Our target is a Cro/C1-type helix-turn-helix domain protein.

Here is its sequence: MTTTYKKARLRAKLKLADASEIIGIDEKDLGRIEKGIVKPSLFILKRMAYKYRVTTDYLLGVQL

And here is the minibinder we start from: SAARRRAIEREARIFLDILVDEAGSDGDFTPEDAEIIAEPREEFIRTLSGAEKRIFARALAERRARLERDDRIRPLFDNPQTRAVLARVARALQ

Predicted complex (target, then binder):
Amino acid sequence: MTTTYKKARLRAKLKLADASEIIGIDEKDLGRIEKGIVKPSLFILKRMAYKYRVTTDYLLGVQL
Amino acid sequence: SAARRRAIEREARIFLDILVDEAGSDGDFTPEDAEIIAEPREEFIRTLSGAEKRIFARALAERRARLERDDRIRPLFDNPQTRAVLARVARALQ
């Protein structure tokens, strides 16, 4: 099952390496977040939301 | 216009680059991943005129030919999910 983090990246039309660069984390760390192995810090979560142009609620799976 | 032509060509290249990146990754390339990649391109292609669809198709074929020169990338086009996505885009271009 594709995580919301990976869905957001793919919808932003970014390769993993490009996304990791603009978010400011290691490519391996972003990969682990996308696989559900590691949770992003609040700082990284905010940067993902900003760079992918989505809300933090979307990334966290909060439905309204 | 020339700007719109360039945008269409860029969309074709970005699509293929992302498809190959996912097909070659360490992680699974699942049917859900394939859907997330394919659907926005089908939507984009539906907005194109017949002439614009031909621009997209030519850029796609050209990019694919360049990627297939790399022996490590070429087999990724035989991946079932990759083939399924390409088939969906081909149908949208008709």

Everything we say about binding comes from prediction, with structures and outcomes alike computed rather than measured.

## Variant 1: Ile37Leu

The predicted outcome of Ile37Leu is no real change in binding to the target. Ile37, on the binder's second helix, rests against the target's Leu10, whereas leucine only grazes it. The two side chains are equally large and both hydrophobic, but they branch at different points, and the interface seems to tolerate that change of shape. The starting design remains our reference, the best design so far, on which each new variant is built and against which it is judged.

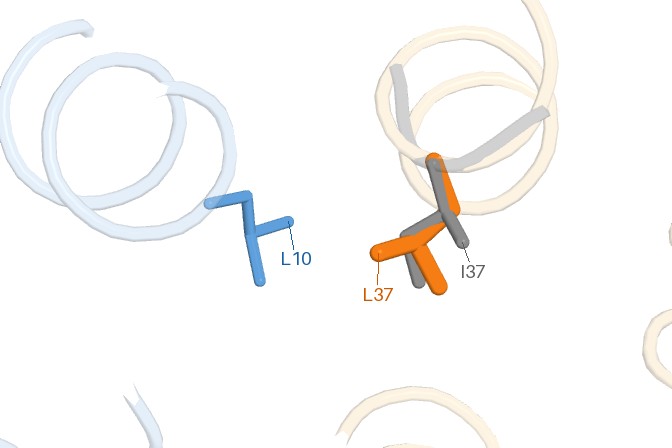
Ile37Leu beside the target's Leu10, with the old side chain in gray, the new one in orange and the target residue in blue. Here and below, any dashes link polar atoms that lie close in one sampled model; the text goes by what most predictions agree on, which may be fewer bonds.

## Variant 2: Ala51Gly

Ala51Gly probably makes no difference to binding, the prediction tells us. We are on the binder's third helix, where neither alanine nor glycine keeps any lasting contact with the target. Glycine can destabilize a helix by freeing its backbone, but no such cost shows here. We keep the alanine.

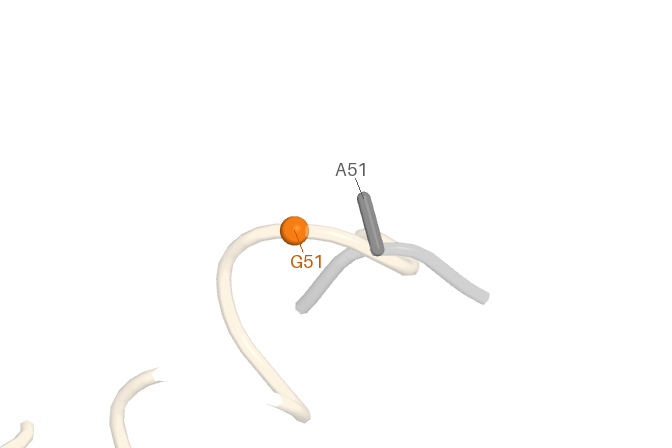
Ala51Gly, with no target residue near enough to draw.

## Variant 3: Arg41His

Now the binder is altered by Arg41His, and its modelled grip on the target tightens. Arg41, on the second helix, hardly meets the target's Lys13, while histidine settles against it. A plausible reading is that a compact, mostly uncharged ring suits this lysine better than a long, positive neighbor does.

Elsewhere, the binder's Glu11 also packs against Lys13, its Glu32 gains a hydrogen bond to target Thr2, and its Glu39 forms a salt bridge with target Arg11, although its Asp21 slips off target Lys15. This variant becomes the reference.

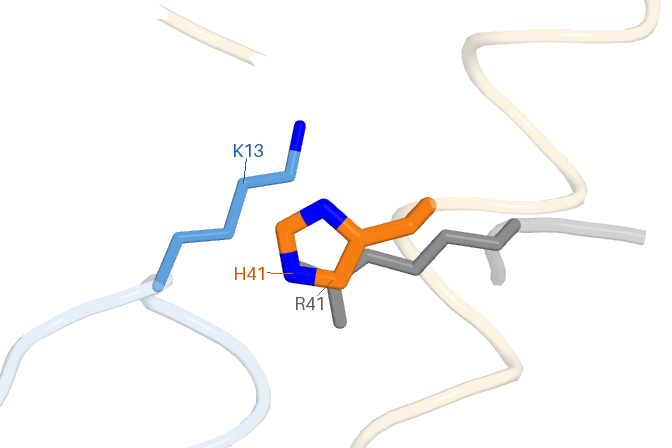
Arg41His and the target's Lys13.

## Variant 4: Ile14Arg

Ile14Arg, applied to this design, yields a binder predicted to match the reference. Ile14, on the first helix, just brushes the target's Lys13. Arginine lies against that lysine, but also brings two positive charges close together. Meanwhile, binder Glu11 stops packing against Lys13, and binder Asp21 returns to target Lys15. The gains and costs may simply cancel, and Ile14 stays.

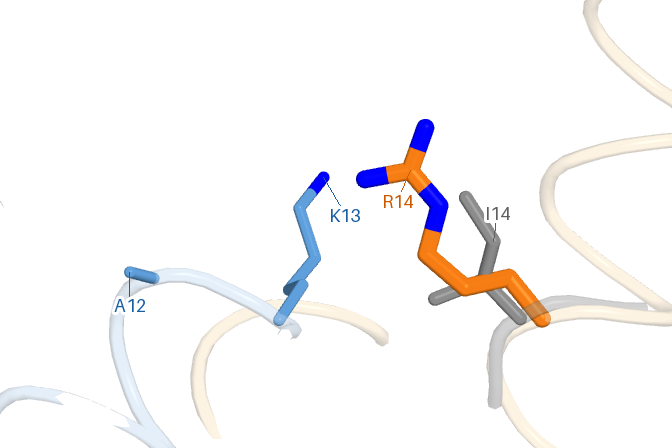
Ile14Arg with the target's Ala12 and Lys13.

## Variant 5: Glu11Asp

With Glu11Asp, predicted engagement of the target intensifies greatly. Glu11, on the binder's first helix, both packs against the target's Lys13 and forms a salt bridge with it. Aspartate, one methylene shorter, keeps just the salt bridge, so the contacts alone don't explain so large a gain. Perhaps the shorter acid holds its charge in place with less flexibility to give up on binding. We carry Asp11 forward alongside His41.

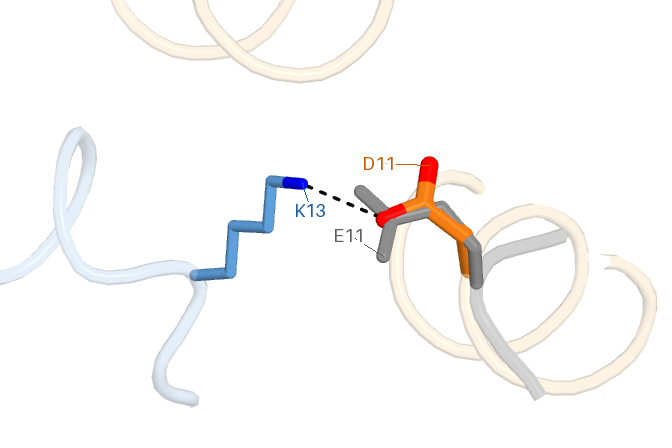
Glu11Asp next to the target's Lys13.

## Variant 6: Asp28Tyr and His41Trp

Let's look at Asp28Tyr together with His41Trp. The predicted call is sharply reduced binding. In a binder loop, position 28 trades a glancing contact with target Lys6 for one with target Met1. Tryptophan at 41 still leans on target Lys13, but that lysine loses its salt bridge to binder Asp11. The bridge from binder Glu39 to target Arg11 goes too, while one appears between binder Asp17 and target Lys15.

The bulky indole may disturb the arrangement around Lys13, though we can't separate the two substitutions. Neither is kept.

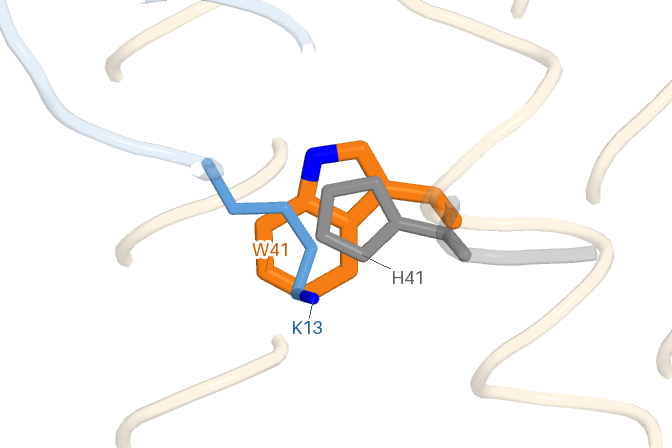
His41Trp beside the target's Lys13.

## Variant 7: Glu32Asp

The computed outcome of Glu32Asp is essentially unchanged binding. Glu32, on the binder's second helix, packs against the target's Thr2, makes hydrogen bonds to it, including to its backbone, and forms a salt bridge with target Lys7. Aspartate only skims target Met1 and Thr2.

From the contacts we would expect a penalty. One possibility is that a negative charge near this lysine-rich surface is useful even without a direct bridge. The reference retains Glu32.

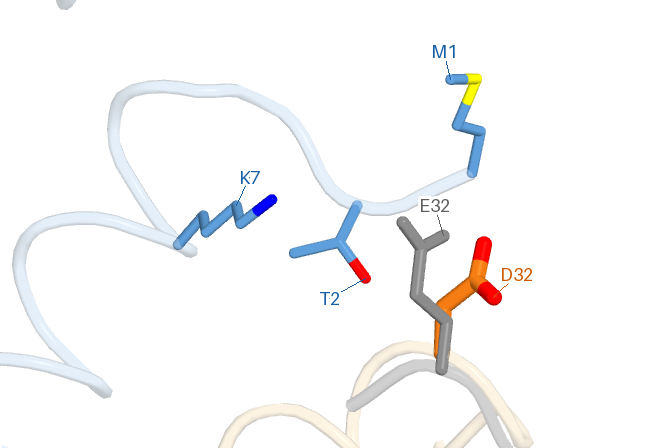
Glu32Asp with the target's Met1, Thr2 and Lys7.

## Variant 8: Ile18Ala

Ile18Ala is predicted to impair binding severely. From the first helix, Ile18 lies across the target's Lys13, Leu14 and Lys15, and alanine holds on to none of them. Target Lys13 also loses its salt bridge to binder Asp11 and its packing with binder His41. New contacts from binder Asp21 to target Lys15, and from binder Asp28 and Asp33 to target Lys6, don't compensate.

We can infer that isoleucine's hydrophobic bulk supports this target loop and helps position Lys13 for its other partners. Ile18 stays.

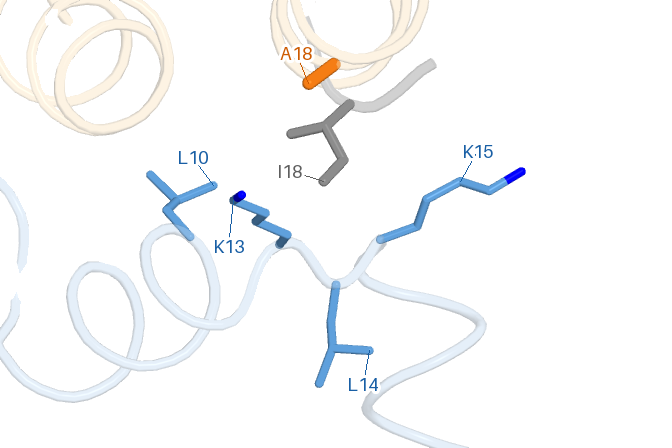
Ile18Ala with the target's Leu10, Lys13, Leu14 and Lys15.

## Variant 9: Ile36Val and Pro40Ala

The binder's second helix is altered by Ile36Val and Pro40Ala, and its predicted grip tightens. Valine keeps isoleucine's packing against target Lys7 and Leu10 but lets go of Thr2. Pro40 rests on target Arg11 and Lys13, whereas alanine only grazes those two and Leu10.

Around them, binder Asp11 now packs against target Lys13, and binder Asp33 gains a backbone hydrogen bond to target Thr2 and packing with Lys6. Binder Glu32 gives up a hydrogen bond to Thr2, and binder Glu39 its bridge to Arg11. Smaller side chains may let the helix seat better, or removing proline may regularize it, but neither substitution can take the credit alone. Both enter the reference.

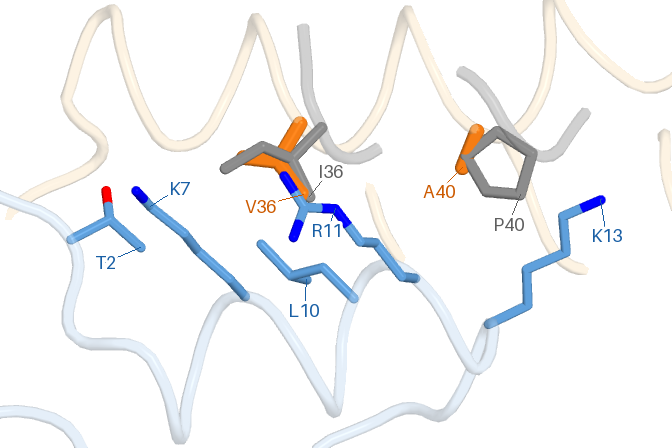
Ile36Val and Pro40Ala with the target's Thr2, Lys7, Leu10, Arg11 and Lys13.

## Variant 10: Glu68Leu

Glu68Leu yields a binder expected to hold the target about as well as the reference does. A charged side chain becomes a hydrophobic one on the third helix, and neither has a persistent contact with the target. As at position 51, the site seems too far from the interface to matter much. We leave Glu68 in place.

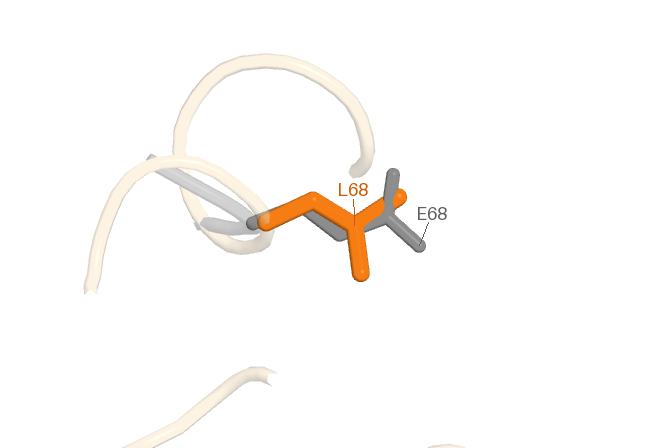
Glu68Leu, with no target residue close enough to show.

## Variant 11: Asp11Lys and Glu32Gly

With Asp11Lys and Glu32Gly, modelled engagement of the target wanes dramatically. Lysine at binder position 11 still touches the target's Lys13, but two positive groups cannot form a salt bridge. Glycine at 32 loses the packing and salt bridge with target Lys7 and the hydrogen bond to the backbone of target Thr2, which it now scarcely reaches.

Binder Ile14 also leaves Lys13, while binder Asp17 picks up target Lys15 and binder Asp33 packs against Thr2. Removing two acids opposite a positive surface is a likely cause, though we can't apportion the loss. The reference stands.

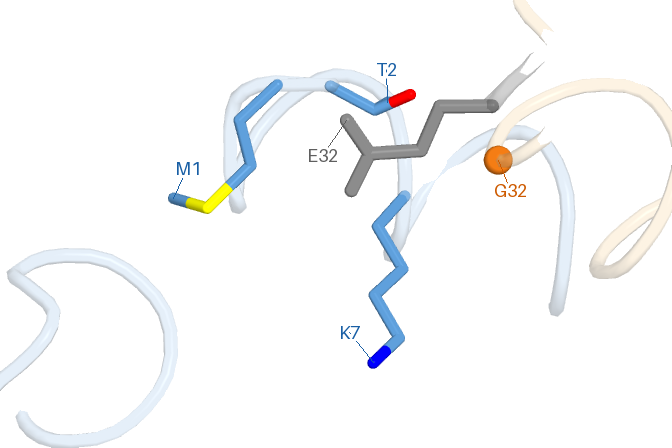
Glu32Gly with the target's Met1, Thr2 and Lys7.

## Variant 12: Glu32Leu

Now consider Glu32Leu. The predicted call is reduced binding. Leucine still sits against the target's Thr2, but its side chain can neither hydrogen-bond to that backbone nor pair with target Lys7. Binder Asp33 also loses its backbone hydrogen bond to Thr2, and extra packing by binder Asp33 and Val36 doesn't make up the difference.

Recall that aspartate is tolerated here with little direct contact. Together, these variants suggest that the negative charge matters more than any particular bond. We keep Glu32.

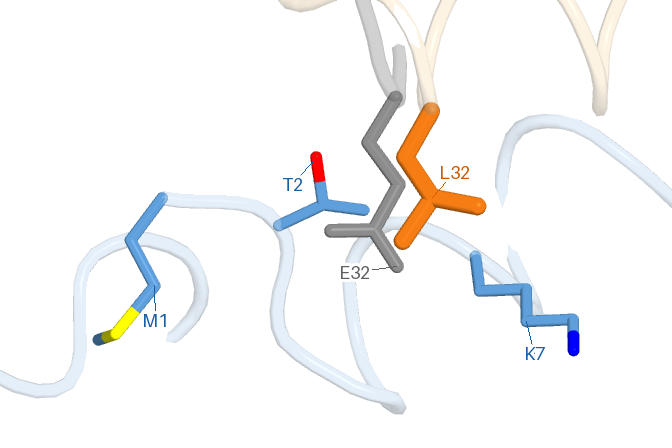
Glu32Leu near the target's Met1, Thr2 and Lys7.

## Variant 13: Asp11Tyr

The predicted outcome of Asp11Tyr is a large loss of binding. Tyrosine preserves the packing against target Lys13 but has no charge for the salt bridge. Binder Ile14 comes away from that lysine, and binder Glu22 from target Leu10. Because this substitution comes alone, it is our clearest sign that touching Lys13 from position 11 isn't enough, although the ring's bulk may add to the cost of losing the charge. Asp11 stays.

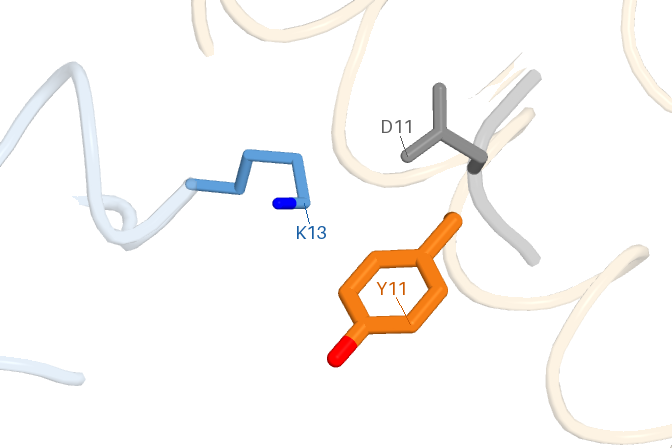
Asp11Tyr beside the target's Lys13.

## Variant 14: Asp11Glu and Ala40Met

Asp11Glu with Ala40Met is expected to impair binding heavily. Glutamate keeps both the packing and the salt bridge with target Lys13, and methionine presses against target Leu10, Arg11 and Lys13, which alanine only brushes. Binder Asp21 gains contact with target Lys15, but binder His41 parts from Lys13.

So more contact need not mean better predicted binding. Methionine may crowd out the histidine, yet this variant also undoes the very favorable Glu11Asp, which could explain much of the loss. Neither substitution is carried forward.

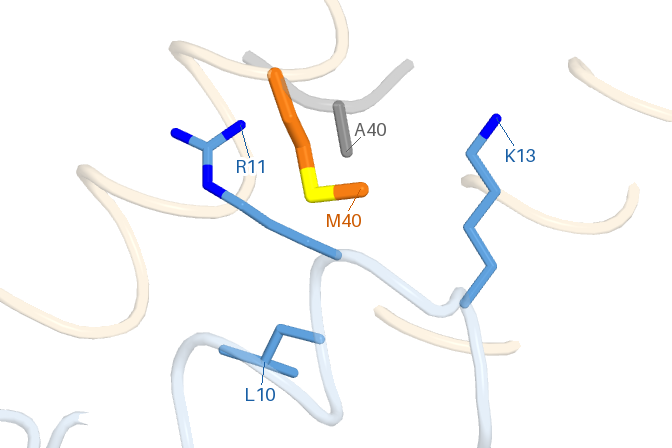
Ala40Met with the target's Leu10, Arg11 and Lys13.

## Variant 15: Ile14Glu and Asp21Gln

The binder's first helix is altered by Ile14Glu and Asp21Gln, and its computed grip loosens. In the reference, Ile14 packs against target Lys13. Glutamate gives that up and sits near another negative charge, the target's Asp18. At position 21, faint contacts with target Lys15 and Leu16 give way to a hydrogen bond to the Leu16 backbone.

Binder Asp17 and Ala40 gain contacts with Lys15 and Lys13 respectively, but binder Asp11 loses its packing on Lys13, and binder Asp33 its backbone hydrogen bond to target Thr2. Repulsion and lost packing may outweigh the gains, though neither substitution is tested alone. The reference is unchanged.

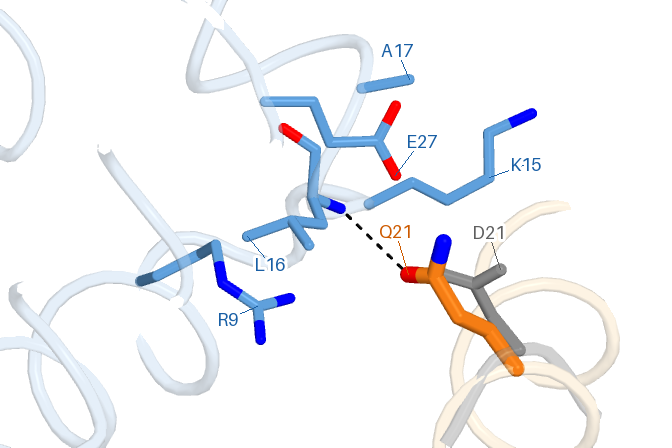
Asp21Gln with the target's Arg9, Lys15, Leu16, Ala17 and Glu27.

## Variant 16: Asp21Lys and His41Phe

Asp21Lys and His41Phe, applied together, yield a binder predicted to be much looser. Lysine at 21 loses even aspartate's light touch on target Lys15 and Leu16. Phenylalanine at 41 still rests on target Lys13, but binder Asp11 loses both its salt bridge and its packing there, and binder Ile14 withdraws too. A bridge forms between binder Asp17 and target Lys15.

This echoes the tryptophan variant: a larger ring at 41 accompanies a broken Asp11 bridge. Both cases involve a second substitution, however, and here the added positive charge could also be responsible. We keep the reference.

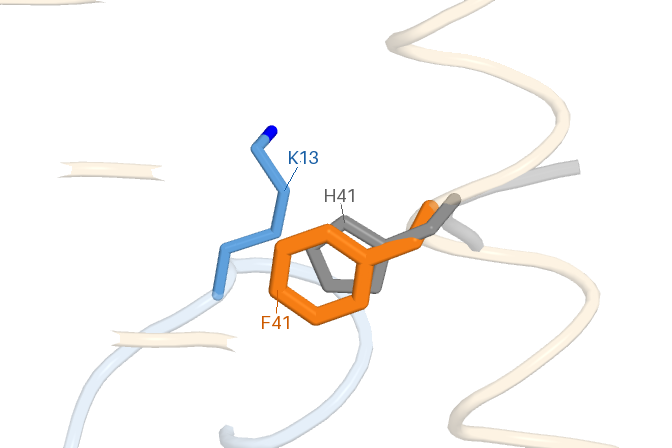
His41Phe next to the target's Lys13.

## What this target wants

The best design overall is variant 9, which carries Glu11Asp, Ile36Val, Pro40Ala and Arg41His. It is predicted to bind far better than the starting design, and its interface is modelled with confidence.

Here is its sequence: SAARRRAIERDARIFLDILVDEAGSDGDFTPEDAEVIAEAHEEFIRTLSGAEKRIFARALAERRARLERDDRIRPLFDNPQTRAVLARVARALQ

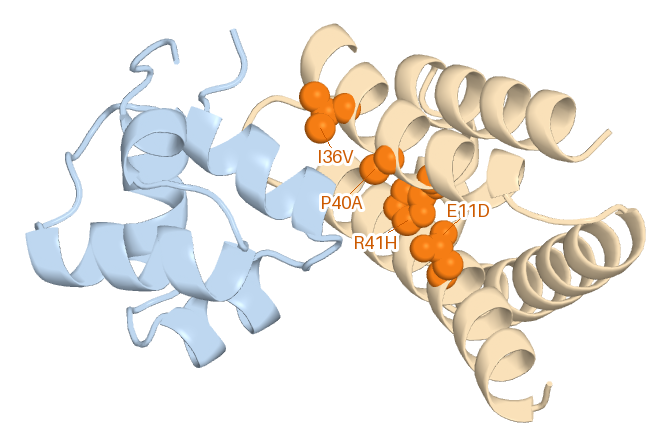
The whole final complex, with the target in pale blue, the binder in pale orange and the side chains that differ from the start as orange spheres.

The predictions favor a binder that surrounds the target's Lys13. That means a short acid at binder position 11, histidine at 41, and a substantial hydrophobic side chain at 18 to span the target's loop. Binder Ile14 adds packing, although arginine is tolerated there in an earlier reference.

They also favor acids facing the target's positive N-terminal region. Binder Glu22 pairs with target Lys6 and Arg9, and binder Asp33 with Lys6 and Thr2, though neither position is varied here. At binder position 32, either acid appears to serve. Binder Val36 and Ile37 cover target Leu10 with aliphatic side chains, with leucine acceptable at 37, and valine at 36 with alanine at 40 is preferred as a pair.

The predictions argue against losing the acid at binder position 11 or 32, lengthening it at 11, or trimming 18 to alanine. More tentatively, since the evidence comes from paired substitutions, they disfavor larger rings at 41, methionine at 40, an acid at 14 and lysine at 21. Above all, they favor keeping the salt bridge from binder Asp11 to target Lys13 over adding contacts elsewhere.